Mutating a minibinder against a Ruegeria MarR family regulator

The target is a MarR family winged helix-turn-helix transcriptional regulator from Ruegeria.

Target sequence: MTPTKEETDLWIALNLSHRRVHREMEHALASAGLPPLKWYDVLWAIEMAGAGGVRASKLKDWLLFEQSSLSRVLRSLIERGLVSESVCDVDKRAKTLKVTTEGAELRLKMWRIYGEQIHLHMKKVTDIESSGALLHALRSLLTQDEPIIRGSEK

Starting binder: MSREDRELVDLAFKLAQFAFQAGSDDALEFLRELVEQAKRRGSAAYERMADFLARVEEERRRR

The predicted pose of the binder on its target:
């Protein structure tokens, strides 16, 4: 099977536009002296686990990172005082991760730039009359659509 | 947890992040759809995705 010209054109546009936009977002963060987006995801995950914190093993279940990549990010966050480790009172071998005041402040600074970049790049797309149809089409790539065969397939 | 289940959790995490941070109604609605699909399919991802949804809905009501 060979992809059609239209399928190829859509793939090229999707791939290149995502790479460029993602690179521009990372550049904006770096230009402000802020860490890459992977750090944002880890900080947000720990913060959203709540005041009790989260175990590193549970964090691995939430984030689609290679294990070595997550470990490196966590070590860097801890070394910089953005995340703290504490020993669990019940199980002294378990360590609970919490975002520090400095980590929460950094995440909010990152969000302001991250959110501005989303607006800057996506406004061009949402200004197009058919952007709703585009959104639905892109979402179909994110999930395995169940066909219209719910109990009616034969 | 299968790779497919892990990918669903990651997608739900990102939708929750933007429903929370940007106040995106569309992300919240899509997250609700994914949680319902995960429940219907009996996916191992369901409980974590439902936790993300519950946290986001609670936080948005407090705003």

All structures and outcomes here are computed, so every change in binding is a prediction rather than a measurement.

1. The first step combined Glu4→Arg, Phe13→Tyr, Gln21→Leu and Ala22→Leu in the binder's first helix. Glu4 had grazed target Gln144, and Phe13 sat among target Asp41, Trp44, Ala45 and Leu63. Gln21 hydrogen-bonded to target Arg107 and, like Ala22, lay against target Trp111. The variant ranked worse, so the starting design remained the running best. No reliable pose emerged, and no single mutation could be blamed.

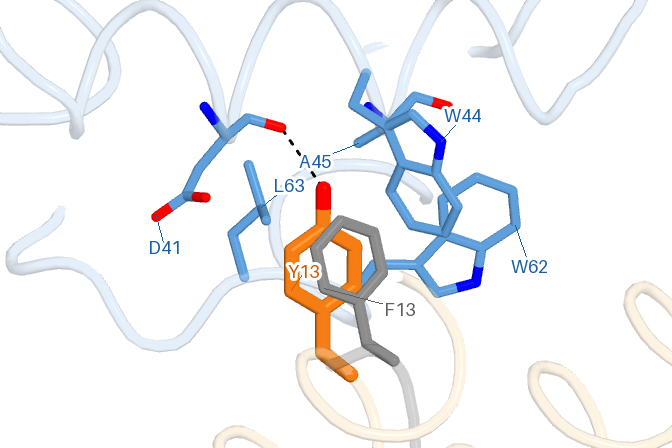
Phe13→Tyr near target Asp41, Trp44, Ala45 and Leu63, with the old side chain gray, the new one orange and target residues blue. Dashes in these pictures mark polar contacts in a single prediction; a bond that most other predictions lack is treated as absent in the text.

2. Glu4→Arg was then made alone, at the light contact with target Gln144. It ranked about the same and was not kept. The arginine only brushed target Gln144 and Asp145, probably too loosely for the charge reversal to matter.

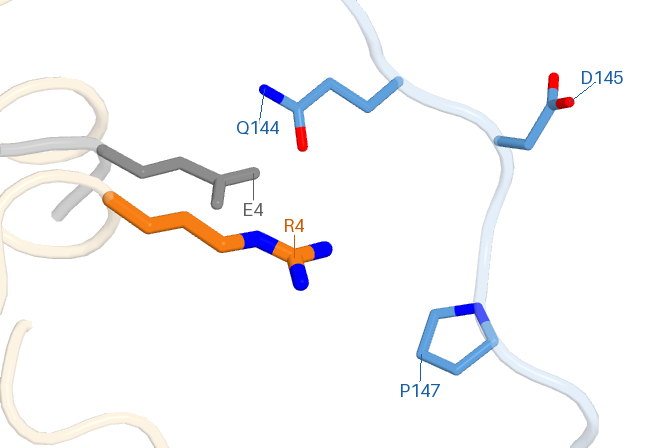
Glu4→Arg beside target Gln144, Asp145 and Pro147.

3. Phe30→Leu, in the second helix, replaced a ring resting against target Arg139. The ranking hardly moved, and the running best stood. Leucine held that contact, suggesting that it did not require an aromatic ring. Elsewhere, binder Phe20 lost touch with target Met48.

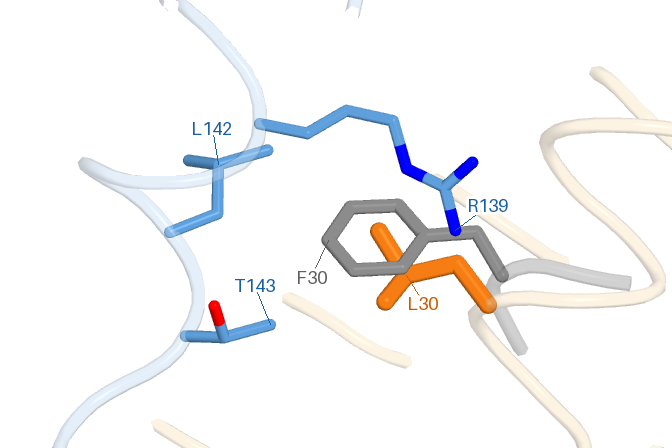
Phe30→Leu beside target Arg139, Leu142 and Thr143.

4. Gln21→Ser shortened the side chain that reached target Arg107 and Trp111. This ranked level with the running best and was set aside. Serine stayed against Trp111 and hydrogen-bonded to target Tyr40 instead of Arg107, apparently an even trade.

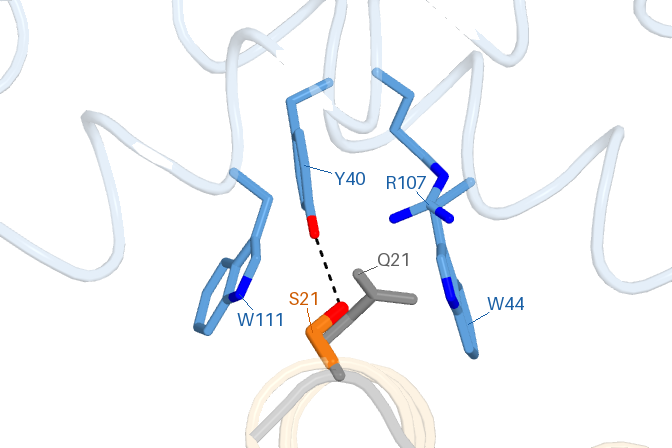
Gln21→Ser among target Tyr40, Trp44, Arg107 and Trp111.

5. Phe13→Trp enlarged the ring beside target Trp44 and Leu63, and came with Asp26→Gln, Leu34→Ile and Arg41→Lys in the second helix. Asp26 had skimmed target Leu135 and Arg139, and Leu34 target Thr143. Binder Arg41 hydrogen-bonded to the backbone of target Gln144 and lay along Glu146. The set ranked worse and was dropped. Its pose was uncertain, leaving crowding at position 13 only a possibility.

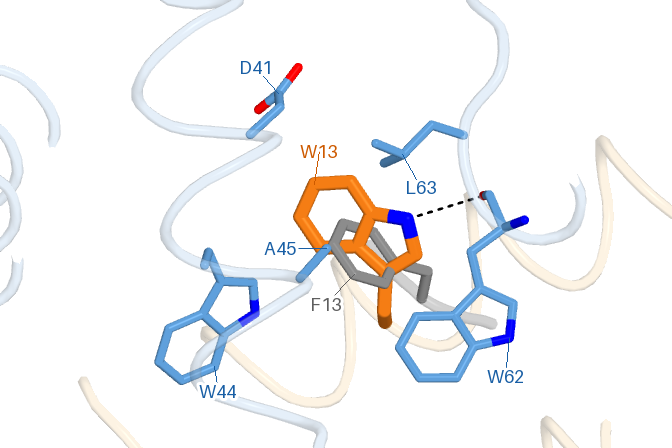
Phe13→Trp among target Asp41, Trp44, Ala45 and Leu63.

6. Gln21→Arg and Ala22→Ile altered the pair against target Trp111, while Phe30→Asp removed the ring at target Arg139. With them, Arg55→Lys changed a third-helix residue that touched target Met48 and hydrogen-bonded to the backbone of Met48 and Ala49. The combination ranked far worse and was discarded. No dependable pose was found, though an arginine near target Arg107 could have been repelled.

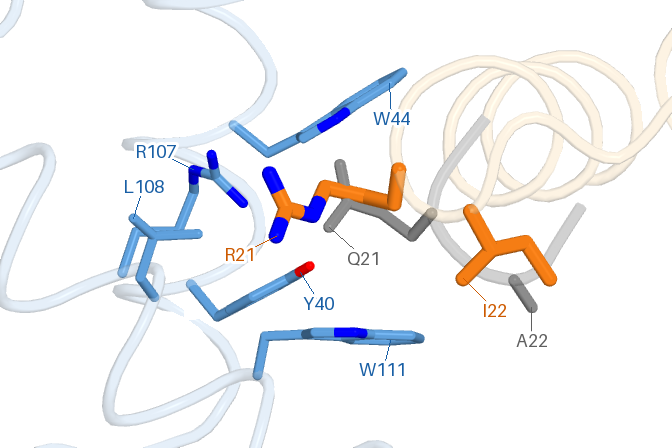
Gln21→Arg and Ala22→Ile near target Tyr40, Arg107 and Trp111.

7. Glu7→Asp trimmed a first-helix residue that just reached target Leu64. The ranking was essentially unchanged, and Glu7 stayed. Aspartate made no lasting contact, so the original one probably contributed little.

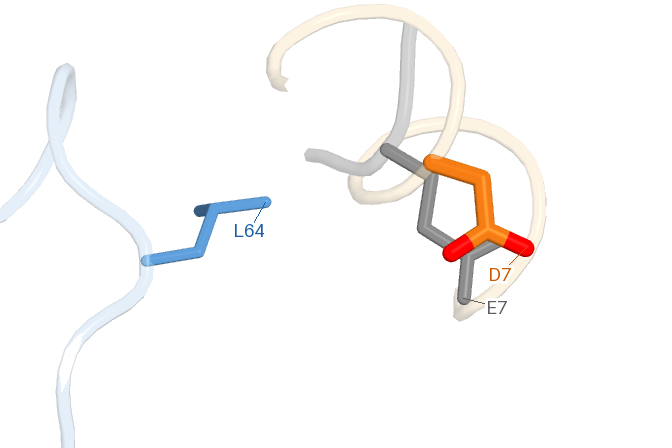
Glu7→Asp near target Leu64.

8. Glu7→Ser, Leu11→Lys, Phe18→Val and Ala22→Met all fell in the first helix. Glu7 had grazed target Leu64, Leu11 met target Leu142, Phe18 nestled against target Trp111, Tyr114 and Ile118, and Ala22 adjoined Trp111. This variant ranked worse and was abandoned. The model could not place it reliably, but a charge at 11 or a short side chain at 18 might have spoiled hydrophobic packing.

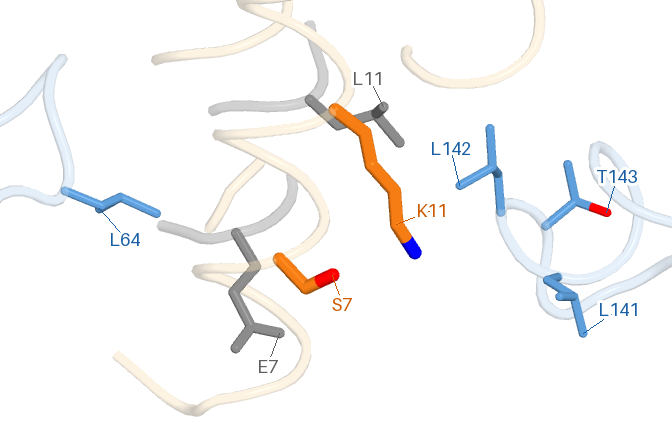
Leu11→Lys and Glu7→Ser near target Leu64, Leu141, Leu142 and Thr143.

9. Next came Glu7→Met, Leu11→Ile, Ala16→His and Arg40→Tyr. Leu11 had rested on target Leu142, while Glu7, Ala16 and Arg40 lightly touched target Leu64, Trp44 and Glu146, respectively. The result ranked about even and was not adopted. Ile11 kept the Leu142 contact, His16 still only grazed Trp44, and Met7 and Tyr40 found no steady partner. Binder Arg48 lost its packing and salt bridge with target Asp61, hinting that this pairing was dispensable.

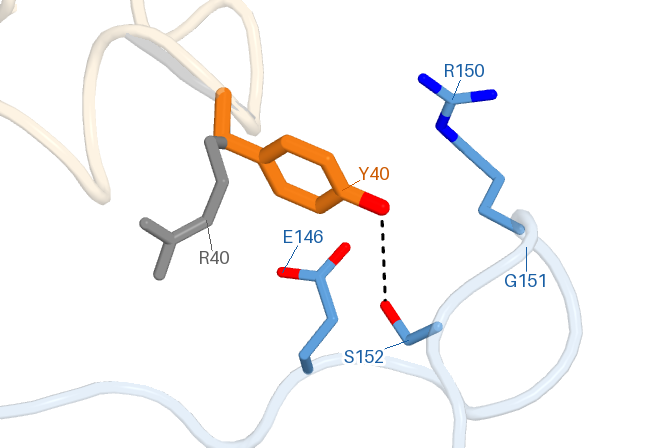
Arg40→Tyr near target Glu146, Arg150 and Gly151, with the old binder laid onto the new pose.

10. Arg48→Ala removed the third-helix side chain paired with target Asp61, alongside Glu7→Lys, Val9→Glu and Asp26→Tyr. Glu7 had marginal contact with target Leu64, Val9 with target Asp61 and Trp62, and Asp26 with target Leu135 and Arg139. Together they ranked worse, and none was kept. No trustworthy pose resulted, although a glutamate near the acidic Asp61 was a plausible liability.

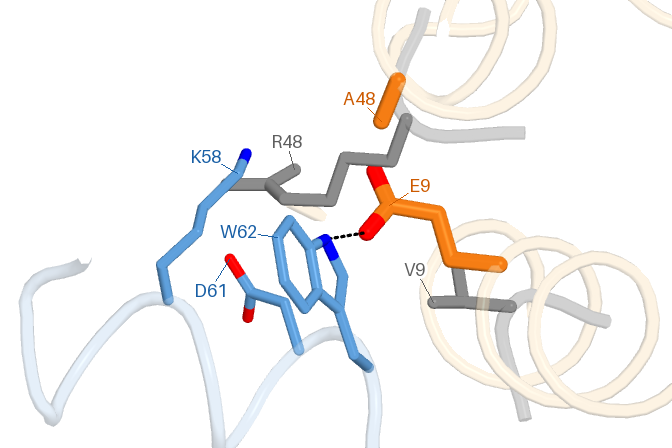
Val9→Glu and Arg48→Ala near target Lys58, Asp61 and Trp62.

11. Arg6→Glu, Phe13→Leu, Asp26→Lys and Phe30→Pro were tried together. Arg6, in the first helix, had brushed target Lys60, Asp61 and Leu64, and Phe13 occupied the site by target Trp44. Asp26 and Phe30 both faced target Arg139. The design ranked far worse and was rejected. With no credible pose the cause stayed open, but proline may have disrupted the second helix, and leucine may have underfilled the Phe13 site.

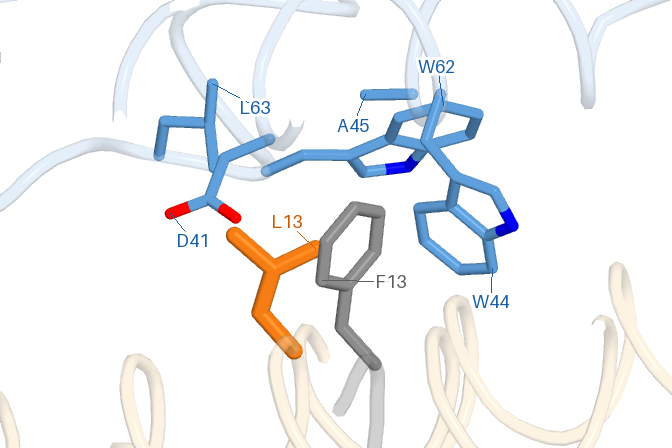
Phe13→Leu among target Asp41, Trp44, Ala45 and Leu63.

12. Arg41→Tyr replaced the binder residue that met target Glu146 and the Gln144 backbone. It ranked neither better nor worse, so arginine stayed. Tyrosine lay against target Ile149 and Arg150 and formed a backbone-to-backbone hydrogen bond with Gly151, while binder Leu8 picked up target Ile148 and Ile149. The target's tail seemed to accept either arrangement.

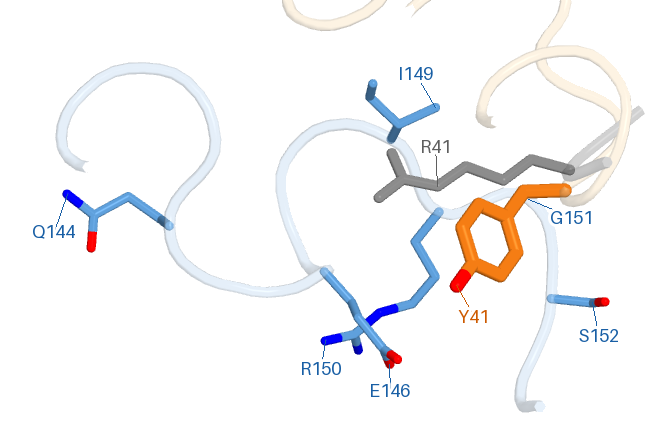
Arg41→Tyr near target Gln144, Glu146, Ile149, Arg150 and Gly151.

13. This step joined Arg6→Glu, Phe18→Val, Phe30→Leu and Arg48→Gln. Arg6 had grazed target Asp61, with which Arg48 formed a salt bridge; Phe18 met target Trp111, Tyr114 and Ile118, and Phe30 target Arg139. It ranked far worse, leaving the starting design in place. The pose was unresolved. Since Phe30→Leu alone had been neutral, suspicion fell on the other mutations.

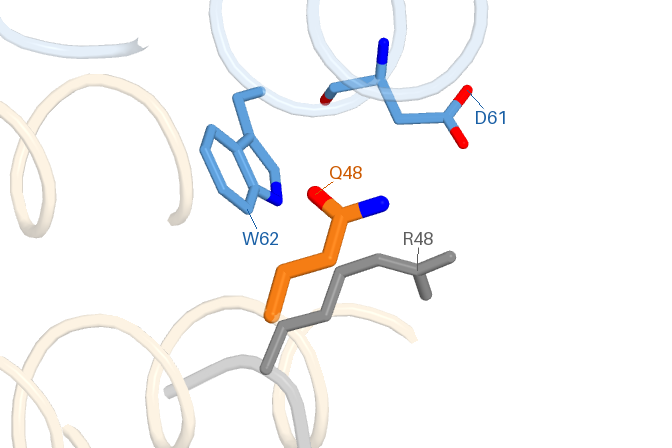
Arg48→Gln beside target Asp61 and Trp62.

14. Arg48→Ile, made alone, put a branched hydrophobic residue in place of the salt bridge to target Asp61. It ranked better and became the running best. Isoleucine settled against target Trp62, and covering that ring was probably worth more than an exposed ion pair. Alanine and glutamine, tried only in combinations, would have offered less hydrophobic surface.

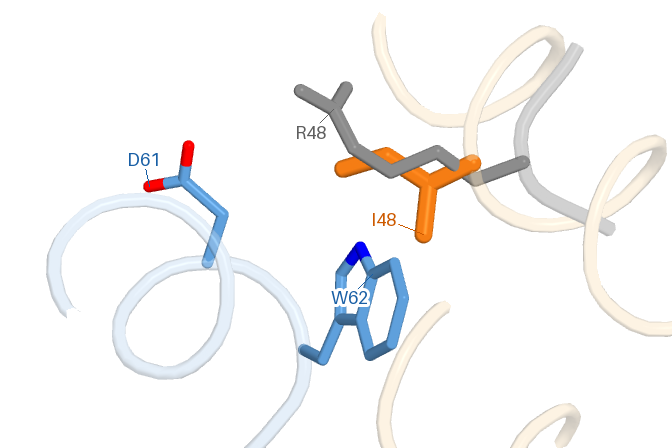
Arg48→Ile beside target Asp61 and Trp62.

15. Phe20→Glu, Gln21→Trp, Phe52→Leu and Arg55→His were added to the Ile48 design. Phe20 had touched target Trp44, and Gln21 target Arg107 and Trp111. In the third helix, Phe52 lay against target Met48 and Trp62, and Arg55 against Met48, hydrogen-bonding to its backbone. The variant ranked worse and was not retained. Glu20 hydrogen-bonded to Trp44 and touched Met48, Trp21 kept only Trp111, Leu52 kept only Trp62, and His55 met Met48, Ala49 and Trp62. Binder Gln17 and Ala22 also slipped off target Tyr40 and Trp111. The lost hydrogen bonds and packing may have outweighed the gains, which included a salt bridge from binder Asp51 to target Lys58.

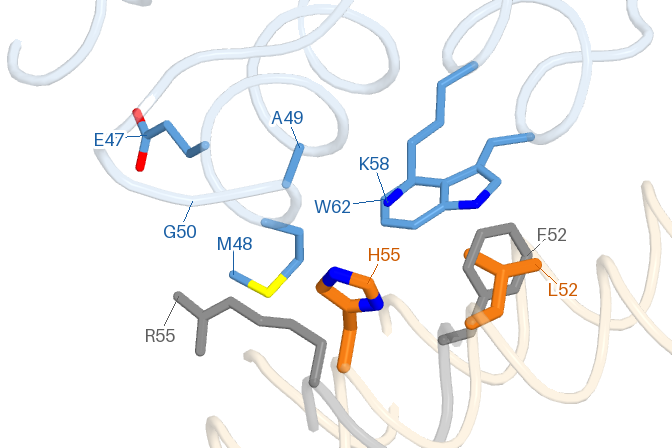
Arg55→His and Phe52→Leu near target Met48, Ala49, Lys58 and Trp62.

16. Phe30→Trp enlarged a ring that now lay against target Arg139, Leu142 and Thr143. The two designs ranked alike, and phenylalanine stayed. Tryptophan had the same partners, so the extra bulk apparently added nothing.

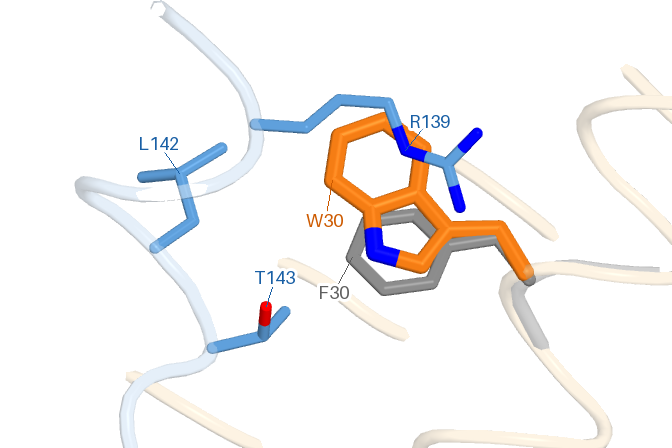
Phe30→Trp beside target Arg139, Leu142 and Thr143.

17. Ala22→Gln placed a longer, polar side chain against target Trp111. It ranked worse, and alanine was retained. Glutamine still touched Trp111, so the contacts did not explain the drop. Limited room would fit this result and the earlier combinations carrying leucine, isoleucine or methionine here.

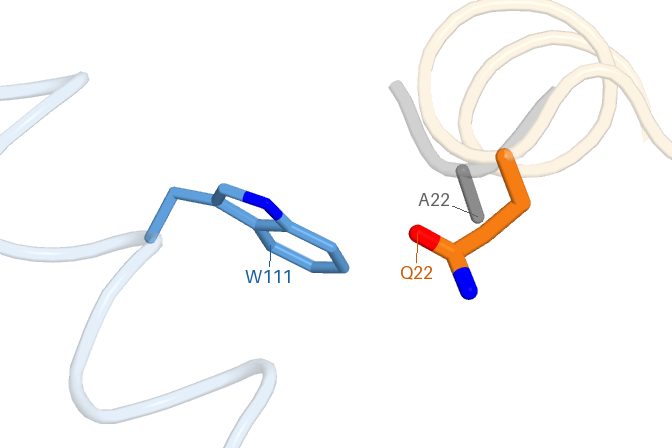
Ala22→Gln beside target Trp111.

18. Glu4→Arg, Phe18→Met, Phe20→Trp and Gln21→Asn revisited the first helix. Glu4 had grazed target Gln144, Phe18 met target Trp111, Tyr114 and Ile118, Phe20 touched target Trp44, and Gln21 reached target Arg107 and Trp111. The set ranked far better and became the running best, with Ile48 carried along. Arg4 formed a salt bridge with target Asp145, Met18 preserved the phenylalanine's contacts, and Trp20 spanned target Trp44 and Met48. Asn21 stayed against Trp111 and hydrogen-bonded to both target Tyr40 and Arg107. Broader packing and better polar pairing probably helped, but no mutation could be credited separately; Glu4→Arg alone had made no difference to the starting design.

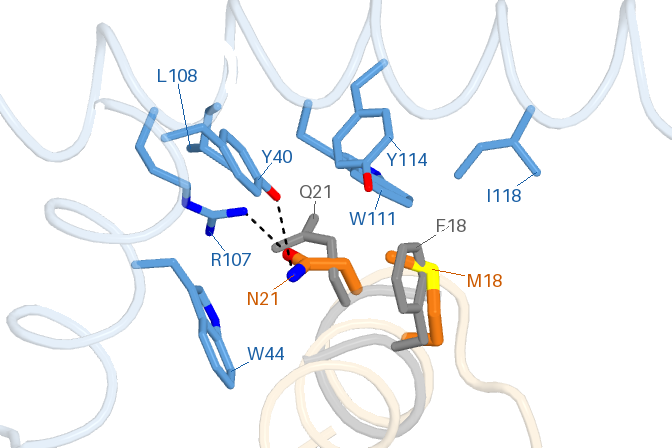
Gln21→Asn and Phe18→Met among target Tyr40, Arg107, Trp111, Tyr114 and Ile118.

19. Gln37→Ala cut back a second-helix residue that touched target Glu146 and Ile148 and hydrogen-bonded to the Pro147 backbone. The ranking held steady, and the mutation was not adopted. Alanine had no persistent contact, suggesting that this hold on the tail mattered little.

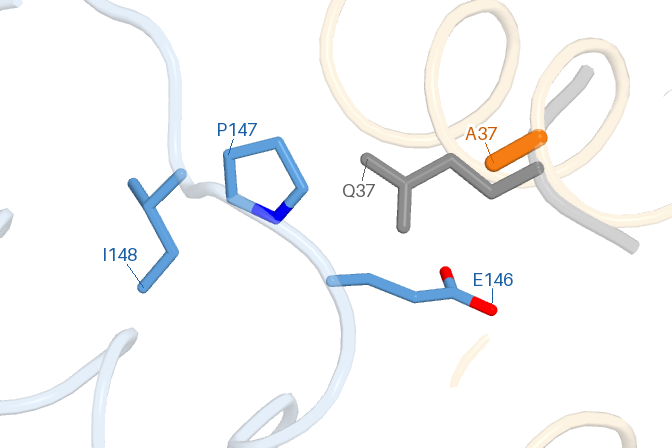
Gln37→Ala near target Glu146, Pro147 and Ile148.

The best design overall came from step 18 and carried Glu4→Arg, Phe18→Met, Phe20→Trp, Gln21→Asn and Arg48→Ile. It ranked far better than the start, and its interface was modelled with confidence.

Final binder: MSRRDRELVDLAFKLAQMAWNAGSDDALEFLRELVEQAKRRGSAAYEIMADFLARVEEERRRR

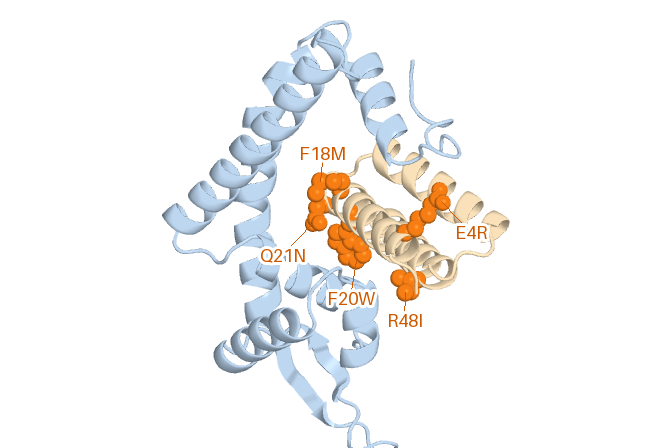
The final complex, with the target pale blue, the binder pale orange and side chains that differ from the start as orange spheres.

The predictions favored a binder whose first helix carried the core of the interface. That meant phenylalanine at 13 against target Trp44 and Leu63, leucine or isoleucine at 11 against target Leu142, and a sizeable hydrophobic residue at 18 against target Trp111, Tyr114 and Ile118. The best combination added tryptophan at 20, a short polar asparagine at 21 between target Tyr40 and Arg107, and arginine at 4 facing target Asp145. Binder Lys14 and Gln17 made polar contacts with target Asp41, though neither was varied.

On the third helix, the predictions preferred isoleucine at 48 against target Trp62, with Phe52 and Arg55 retained by target Met48. The second helix appeared more tolerant, accepting leucine, phenylalanine or tryptophan at 30 and changes to its contacts with the target's tail.

The clearest thing to avoid was a larger residue at 22, where alanine was favored. Replacing Phe13, or introducing glutamate at 6, valine at 18, leucine, arginine or tryptophan at 21, or aspartate or proline at 30, also accompanied worse predictions, but only in combinations, so those cautions are less certain.